Side-chain edits in a minibinder against TerB

The target is the tellurite resistance protein TerB from Actinoplanes.

Target sequence: MSPIFSPVQGIHTAAGRYLRRVAYEDAPAHGEKPTSATRHVWEIAFQLAVRRRFEPDSPLAEIRRTVSTILKQHASAALPPLAAEMLIRDALDETVPVDEISDPVRSRAHLLLFAGLVDELAMTDGELESLIVEAEELAVDAIANTVRNQ

Starting binder sequence: RDWERLARRIREAAGMSEEDFGYKFRLLVRQVREELLEAEMEEEEALEEAIRRALRGLLETFAPEAEEIWRAAQ

Modelled complex:
Amino acid sequence: MSPIFSPVQGIHTAAGRYLRRVAYEDAPAHGEKPTSATRHVWEIAFQLAVRRRFEPDSPLAEIRRTVSTILKQHASAALPPLAAEMLIRDALDETVPVDEISDPVRSRAHLLLFAGLVDELAMTDGELESLIVEAEELAVDAIANTVRNQ
Amino acid sequence: RDWERLARRIREAAGMSEEDFGYKFRLLVRQVREELLEAEMEEEEALEEAIRRALRGLLETFAPEAEEIWRAAQ
């Protein structure tokens, strides 16, 4: 029995709280491989940030410039620029071969680009929290869609 | 019905914390139950079916390799 009637307030998952720390550049090194559930939340948050920064028809030059700026600020991460560009284009619903990007590179790119985009968007603390909560909710909605096809 | 044991096994197979799993499970059950009630399913049946579908969806999404957990609970 779940008697809880309170609305969801604040970030509800460890994955979401880690995203907030990453955005503030206050995240410890990730010592374990993230679970698929964690990667799912990170990917959706990345997608939301991309969709706030870019339009579906944004010029490729603009995407490349943003990637270059973010990766320059985080050169030690050794993230391939093409992988970052492909992930952004995928988030904008372009058909790109993102399956070729390994899970470790993908997760690292999601976190790093999320942080860079939050900074470029000059998100307030409240906007950042709301975006992360939305990602947590969308992760549940994605599962719910799968459940509806049963 | 032994939903608690099944939920625990699925959570463990998915590698999820109790907090993360509980958040997803609670919201899934609520959403699915509301849809089943709108489709005129009886309240007790709707709750039971919502729990079943929520657990199935979590397994399929986050621990698909652990299908034996589901079969053992049938």
């Amino acid at each position: 029995m779940s008697p809880i009637f309170s609305p969801v307030q604040g970030i509800h998952t460890a994955a979401g709280r880690y995203l907030r720390r990453v955005a503030y550049e206050d995240a410890p090194a990730h010592g374990e491989k993230p679970t698929s559930a964690t990667r799912h939340v990170w990917e959706i948050a990345f997608q939301l940030a991309v969709r706030r920064r870019f339009e579906p028809d944004s010029p490729l030059a603009e995407i490349r410039r943003t990637v270059s700026t973010i990766l320059k600020q985080h050169a030690s991460a050794a993230l391939p620029p093409l992988a970052a560009e492909m992930l952004i284009r995928d988030a904008l619903d372009e058909t790109v071969p993102v399956d070729e990007i390994s899970d470790p590179v993908r997760s690292r790119a999601h976190l790093l680009l999320f942080a860079g985009l939050v900074d470029e968007l000059a998100m307030t603390d409240g906007e950042l929290e709301s975006l992360i909560v939305e990602a947590e909710e969308l992760a549940v909605d994605a599962i719910a869609n799968t459940v509806r096809n049963q | 019905r032994d939903w608690e044991r099944l939920a625990r096994r699925i959570r463990e197979a998915a590698g999820m914390s109790e907090e993360d799993f509980g958040y997803k499970f609670r919201l899934l059950v609520r959403q699915v139950r509301e849809e089943l009630l709108e489709a005129e399913m009886e309240e007790e049946e709707a709750l039971e079916e919502a729990i079943r579908r929520a657990l199935r969806g979590l397994l399929e999404t986050f621990a698909p390799e652990a299908e034996e957990i589901w079969r053992a609970a049938q």

All structures and effects on binding described here are computed, and none has been tested by experiment.

The first design, Leu28Tyr, is predicted to bind far less strongly than the start. Leu28, on the binder's second helix, rests against target Val140, Ile143 and Ala144. With tyrosine there is no reliable bound arrangement, suggesting that this nonpolar patch cannot take a large ring with a polar tip.

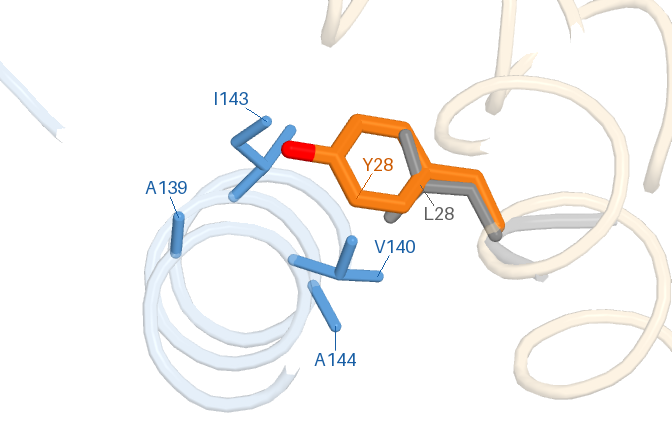
Leu28Tyr is overlaid on the earlier pose near target Val140, Ile143 and Ala144, with the old side chain gray, the new one orange and target residues blue. These views use one predicted model apiece and draw its polar contacts as dashes; the text counts only contacts that most of the models share.

According to the structural model, Arg26His/Glu35Lys/Arg53Lys greatly decreases binding. Binder Arg26 has no steady target contact and Arg53 only grazes the surface, but Glu35 forms a salt bridge with target Arg148. Lysine at 35 would pair like charges, a plausible but unisolated cause.

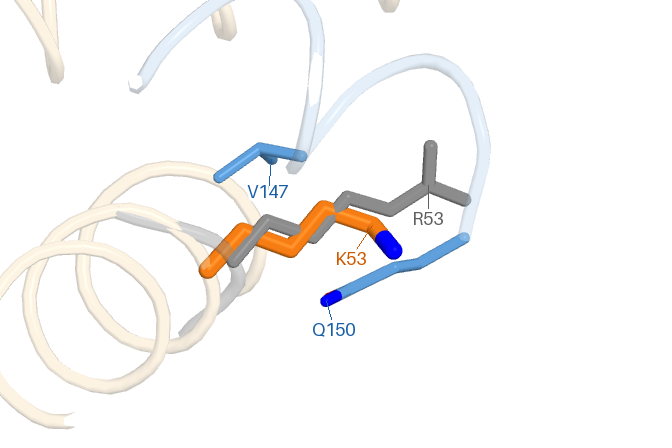
Arg53Lys is shown with target Val147 and Gln150.

Should Gly15Ser/Asp20Leu/Arg26Leu be made, recognition of the target is expected to deteriorate sharply. Binder Asp20 lies against target Thr13 and hydrogen-bonds to the backbone of target Ala14, which a leucine side chain cannot do. Replacing the binder's flexible loop glycine may also matter.

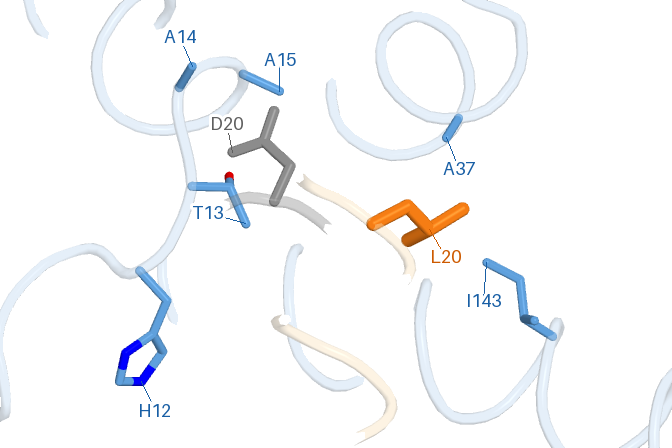
Asp20Leu is shown with target Thr13, Ala14 and Ala15.

The Leu27Glu variant is predicted to bind much more strongly. Both side chains touch target Val140, while binder Asp20 gains a hydrogen bond to the backbone of target Ala15. Glutamate may suit a partly exposed site, its carbon stem meeting the valine and its charge facing water. This becomes the best design so far, and Glu27 is carried forward.

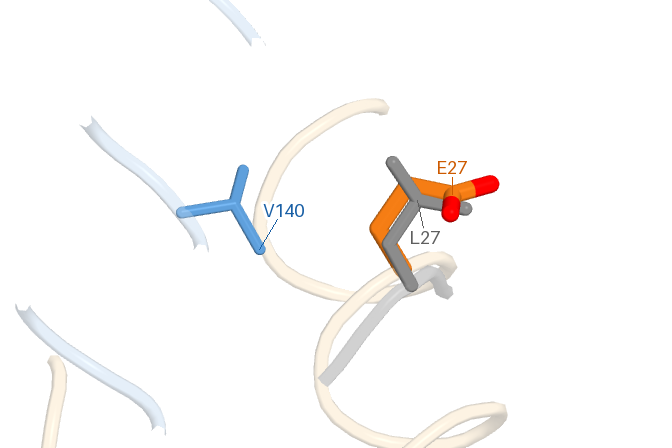
Leu27Glu is shown with target Val140.

In the model, Gly57Leu greatly decreases binding. Gly57, on the binder's third helix, sits just within reach of target Ile143, Val147 and Gln150. The leucine variant has no dependable placement, perhaps because the surfaces approach too closely here to admit a bulky side chain.

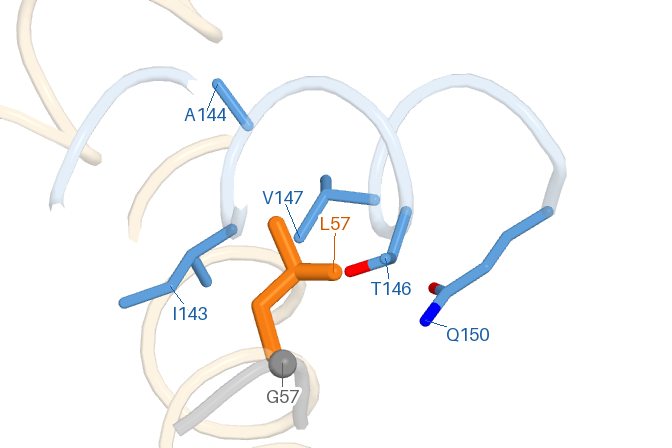
Gly57Leu is overlaid on the earlier pose near target Ile143, Val147 and Gln150.

With Tyr23Asn/Glu60Lys/Phe62Trp, recognition is expected to deteriorate severely. Binder Tyr23 spans target His12, Thr13, Glu136 and Val140, and binder Phe62 meets target Ser36, Ala37 and Ile143. Asparagine may cover too little surface and tryptophan may need too much room, though neither effect is separated from the charge reversal at 60.

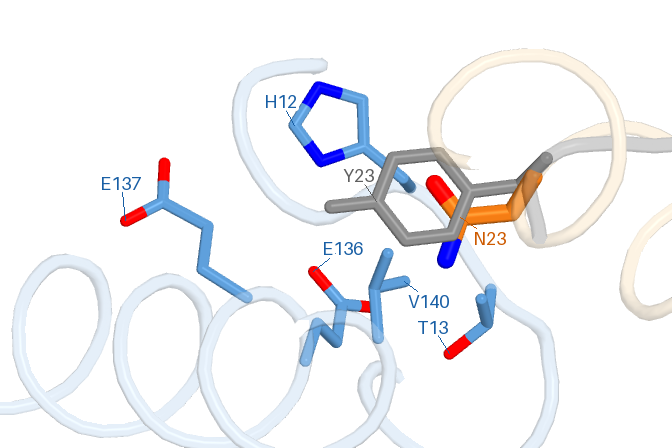
Tyr23Asn is overlaid on the earlier pose near target His12, Thr13, Glu136 and Val140.

The Ala14Ile/Arg56Pro/Phe62Trp variant is predicted to bind far less strongly. Binder Ala14 and Arg56 only brush the target, but proline at 56 could disrupt the third helix, which also carries the enlarged ring at 62. Any of the three edits could be responsible.

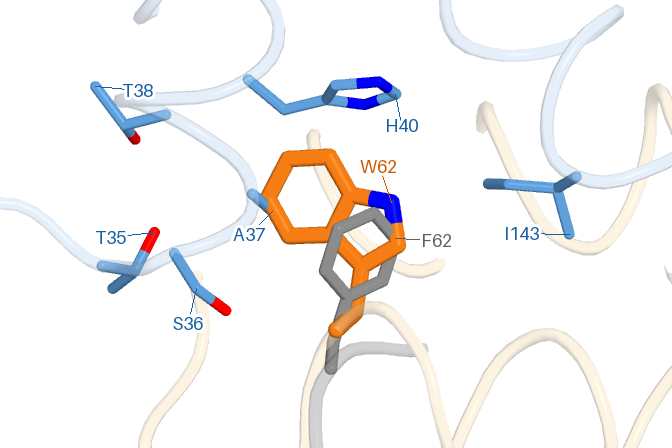
Phe62Trp is overlaid on the earlier pose near target Ser36, Ala37, His40 and Ile143.

According to the model, Glu19Tyr/Asp20Gln/Leu28Met decreases binding steeply. The edits remove the charge that pairs with target Arg17, lengthen the side chain that bonds to the target backbone at Ala14 and Ala15, and reshape the contact with the nonpolar patch. Their shares of the loss are unknown.

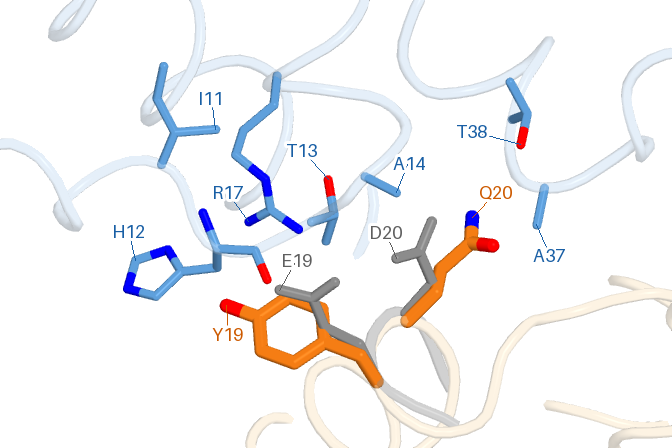
Asp20Gln and Glu19Tyr are overlaid on the earlier pose near target Thr13, Ala14 and Arg17.

Should Ala7Gly be made, recognition is predicted to deteriorate. Neither residue makes steady target contact from the binder's first helix, yet binder Asp20 loses its hydrogen bond to target Ala15. Glycine favors helices less than alanine does, so the effect may travel through a loosened fold.

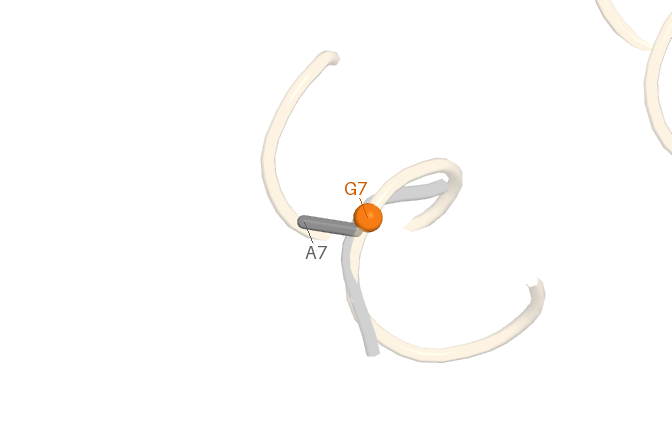
Ala7Gly is shown with no target residue close enough to draw.

The Val32Phe/Leu58Ile/Glu60Leu variant is predicted to bind much more strongly. Where binder Val32 hardly reached target Val147, phenylalanine lies against both it and target Ala144. Binder Leu60 settles against target Thr146 and Gln150, while position 58 stays marginal. Binder Lys24 and Thr61 gain contact with target Ile143, and binder Phe62 with target His40, although binder Asp20 and Glu35 give up some contacts. Broader nonpolar coverage may explain the gain. All three edits are carried forward in the best design so far.

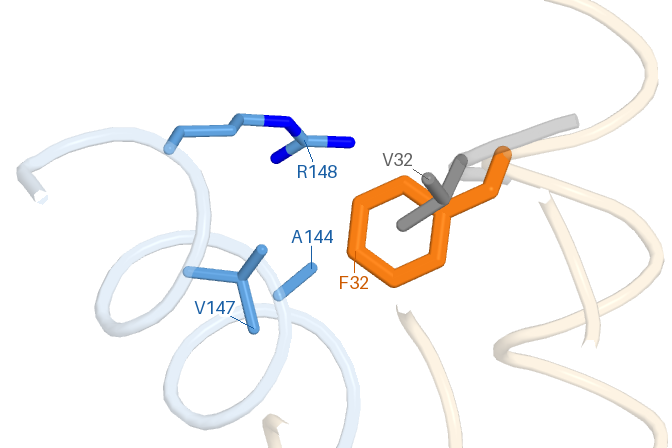
Val32Phe is shown with target Ala144, Val147 and Arg148.

In the model, Glu27Leu/Leu47Glu/Thr61Val leaves binding about the same. Binder position 27 still touches target Val140, position 47 has no steady contact, and valine at 61 reaches target Thr146 as well as Ile143. Given the earlier advantage of Glu27, either the other edits offset its loss or it matters less here. The edits are not kept.

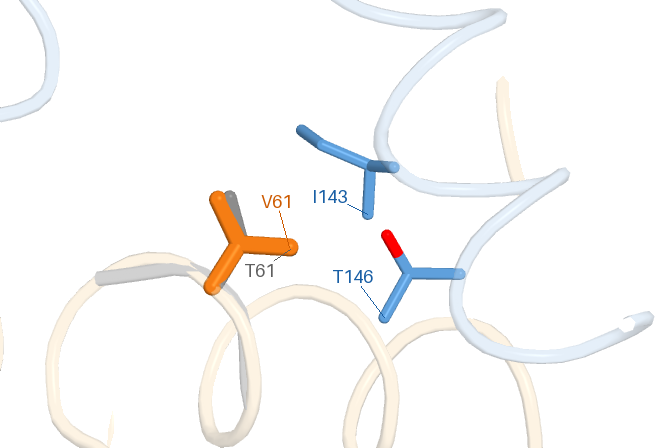
Thr61Val is shown with target Ile143 and Thr146.

Should Asp20Met be made, recognition is expected to deteriorate sharply. Binder Asp20 now only skims target Thr13, so its contacts do not explain the size of the loss. A short, charged side chain may simply suit the space beside this target loop better than a long, nonpolar one.

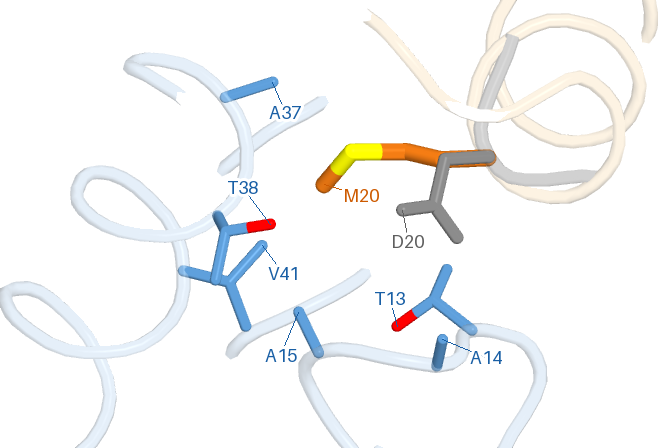
Asp20Met is overlaid on the earlier pose near target Thr13, Ala14 and Ala15.

The Tyr23Phe/Leu60Glu/Thr61Tyr variant is predicted to bind about as strongly as the best design so far. Phenylalanine at 23 keeps the same target partners, suggesting that the ring matters more than the hydroxyl. Glutamate at 60 trades packing for a hydrogen bond to target Gln150, and tyrosine at 61 covers more surface and hydrogen-bonds to target His40. These contacts bring no net gain, and the edits are set aside.

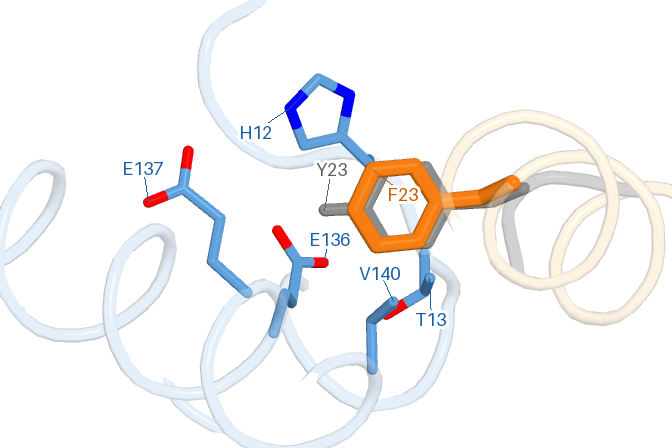
Tyr23Phe is shown with target His12, Thr13, Glu136 and Val140.

According to the model, Asp20Glu/Glu27Leu/Phe32Val decreases binding. Valine at 32 loses the ring's contacts with target Ala144 and Val147, and binder Gln31 loses its hydrogen bond to target Asp141. Position 20 stays peripheral and position 27 still meets target Val140. This fits a useful role for binder Phe32 without isolating it.

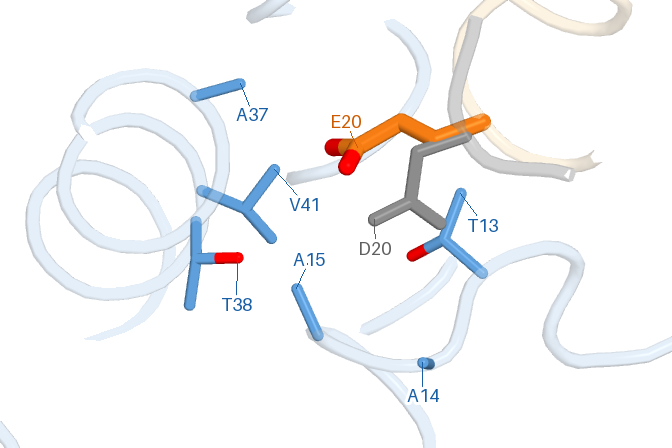
Asp20Glu is shown with target Thr13, Ala37, Thr38 and Val41.

With Ala14Ile/Arg56Trp/Ile58Val, recognition is expected to deteriorate severely. All three original residues make only glancing target contact, which leaves the result unexplained. Added bulk at 14 or 56, or altered packing within the binder at 58, could each contribute.

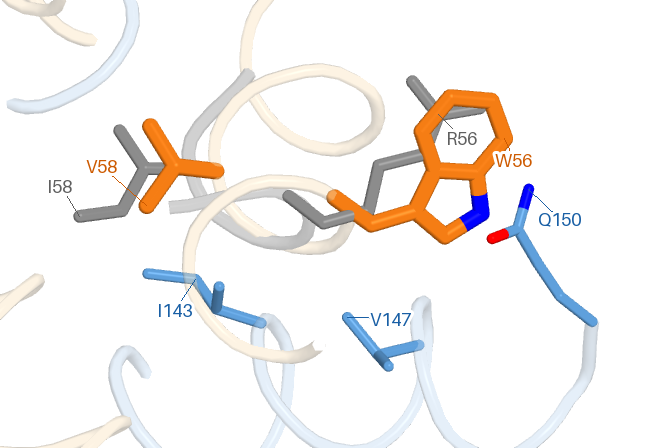
Arg56Trp and Ile58Val are overlaid on the earlier pose near target Ile143, Val147 and Gln150.

The Leu60Ala variant is predicted to bind about as strongly as the best design so far. Leucine lies against target Thr146 and Gln150, whereas alanine scarcely reaches the threonine. That packing therefore seems dispensable, pointing to the edits at 32 or 58 for the earlier joint gain. The binder keeps Leu60.

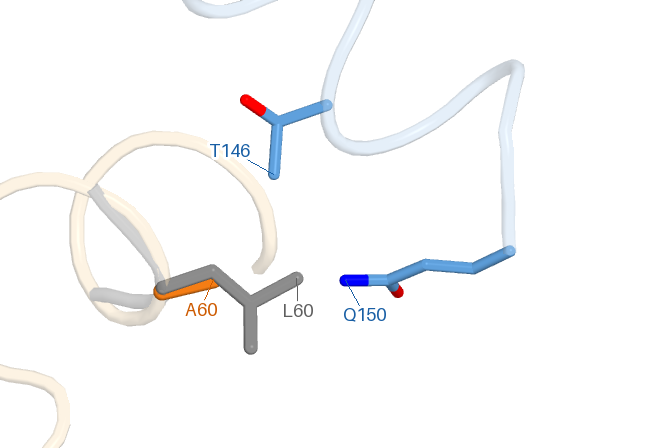
Leu60Ala is shown with target Thr146 and Gln150.

In the model, Ala14Glu greatly decreases binding. Binder Ala14, at the end of the first helix, only grazes target Ser36, so lost contact is an unlikely cause. Both designs with isoleucine here also fared poorly, which is consistent with a need for a small residue.

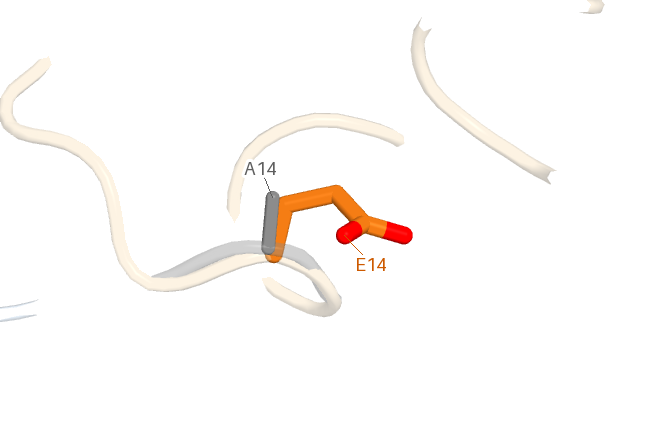
Ala14Glu is overlaid on the earlier pose, with no target residue close enough to draw.

Should Phe62Tyr be made, recognition is predicted to deteriorate sharply. Binder Phe62 nestles among target Ser36, Ala37, His40 and Ile143, and adding just a hydroxyl leaves the binder without a convincing placement. A snug site with no room for a larger or more polar ring would fit both this result and the tryptophan designs.

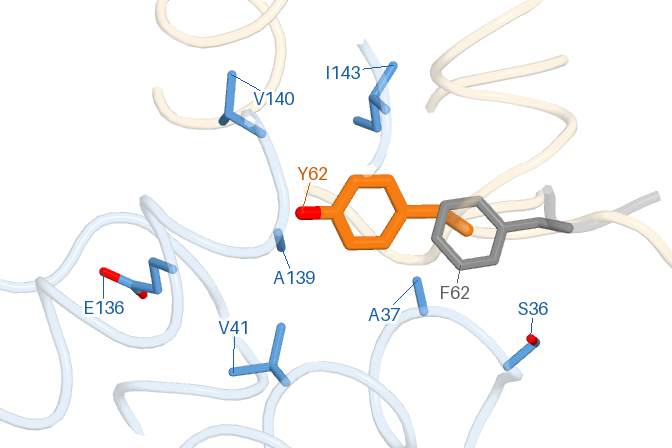
Phe62Tyr is shown with target Ser36, Ala37 and Ile143.

The Leu28Lys variant is predicted to bind far less strongly. Lysine would put a charge where leucine covers target Val140, Ile143 and Ala144. Together with the tyrosine variant, and less directly the methionine one, this suggests that the patch prefers both leucine's shape and its nonpolar character.

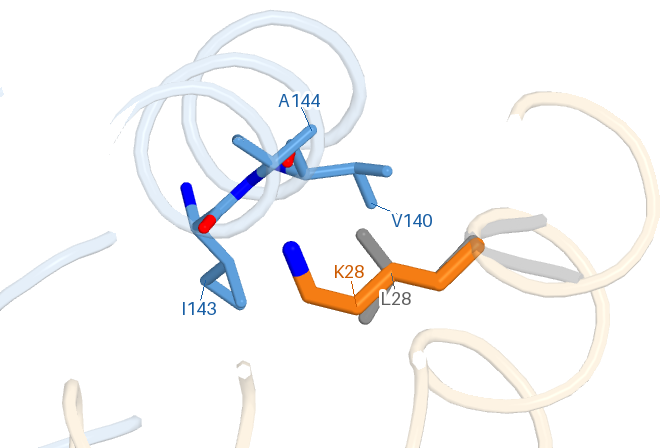
Leu28Lys is overlaid on the earlier pose near target Val140, Ile143 and Ala144.

The best design overall carries Leu27Glu/Val32Phe/Leu58Ile/Glu60Leu. It is predicted to bind far more strongly than the start, and its interface is modeled with confidence.

Final binder sequence: RDWERLARRIREAAGMSEEDFGYKFRELVRQFREELLEAEMEEEEALEEAIRRALRGILLTFAPEAEEIWRAAQ

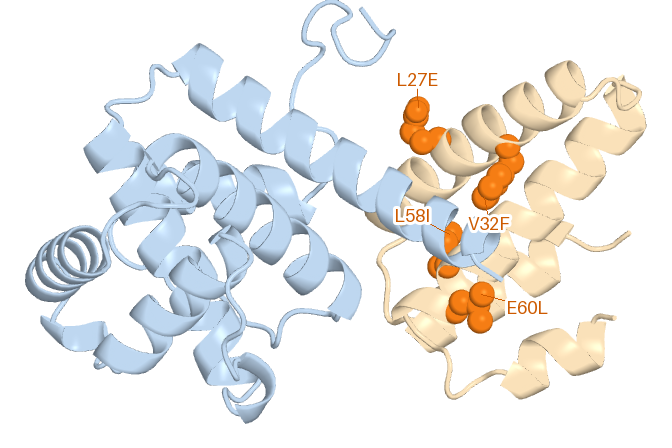
The final complex has the target in pale blue and the binder in pale orange, with side chains that differ from the start as orange spheres.

The predictions favor a binder that covers the target's helical face from Val140 to Val147 with well-fitted nonpolar side chains: leucine at 28, probably phenylalanine at 32, and phenylalanine at 62, which also reaches target Ser36, Ala37 and His40. At binder position 23, either tyrosine or phenylalanine appears to serve. Around this core, the favored design has aspartate at 20, glutamate at 27, glutamine at 31 bonding to target Asp141 and Arg148, and glutamates at 19 and 35 pairing with target Arg17 and Arg148. Binder positions 60 and 61 tolerate variety.

The predictions disfavor a charge or large ring at 28, a ring bigger than phenylalanine's at 62, and a long nonpolar residue at 20. They also favor keeping the binder's Ala7, Ala14 and Gly57, small residues that matter despite having little or no contact with the target.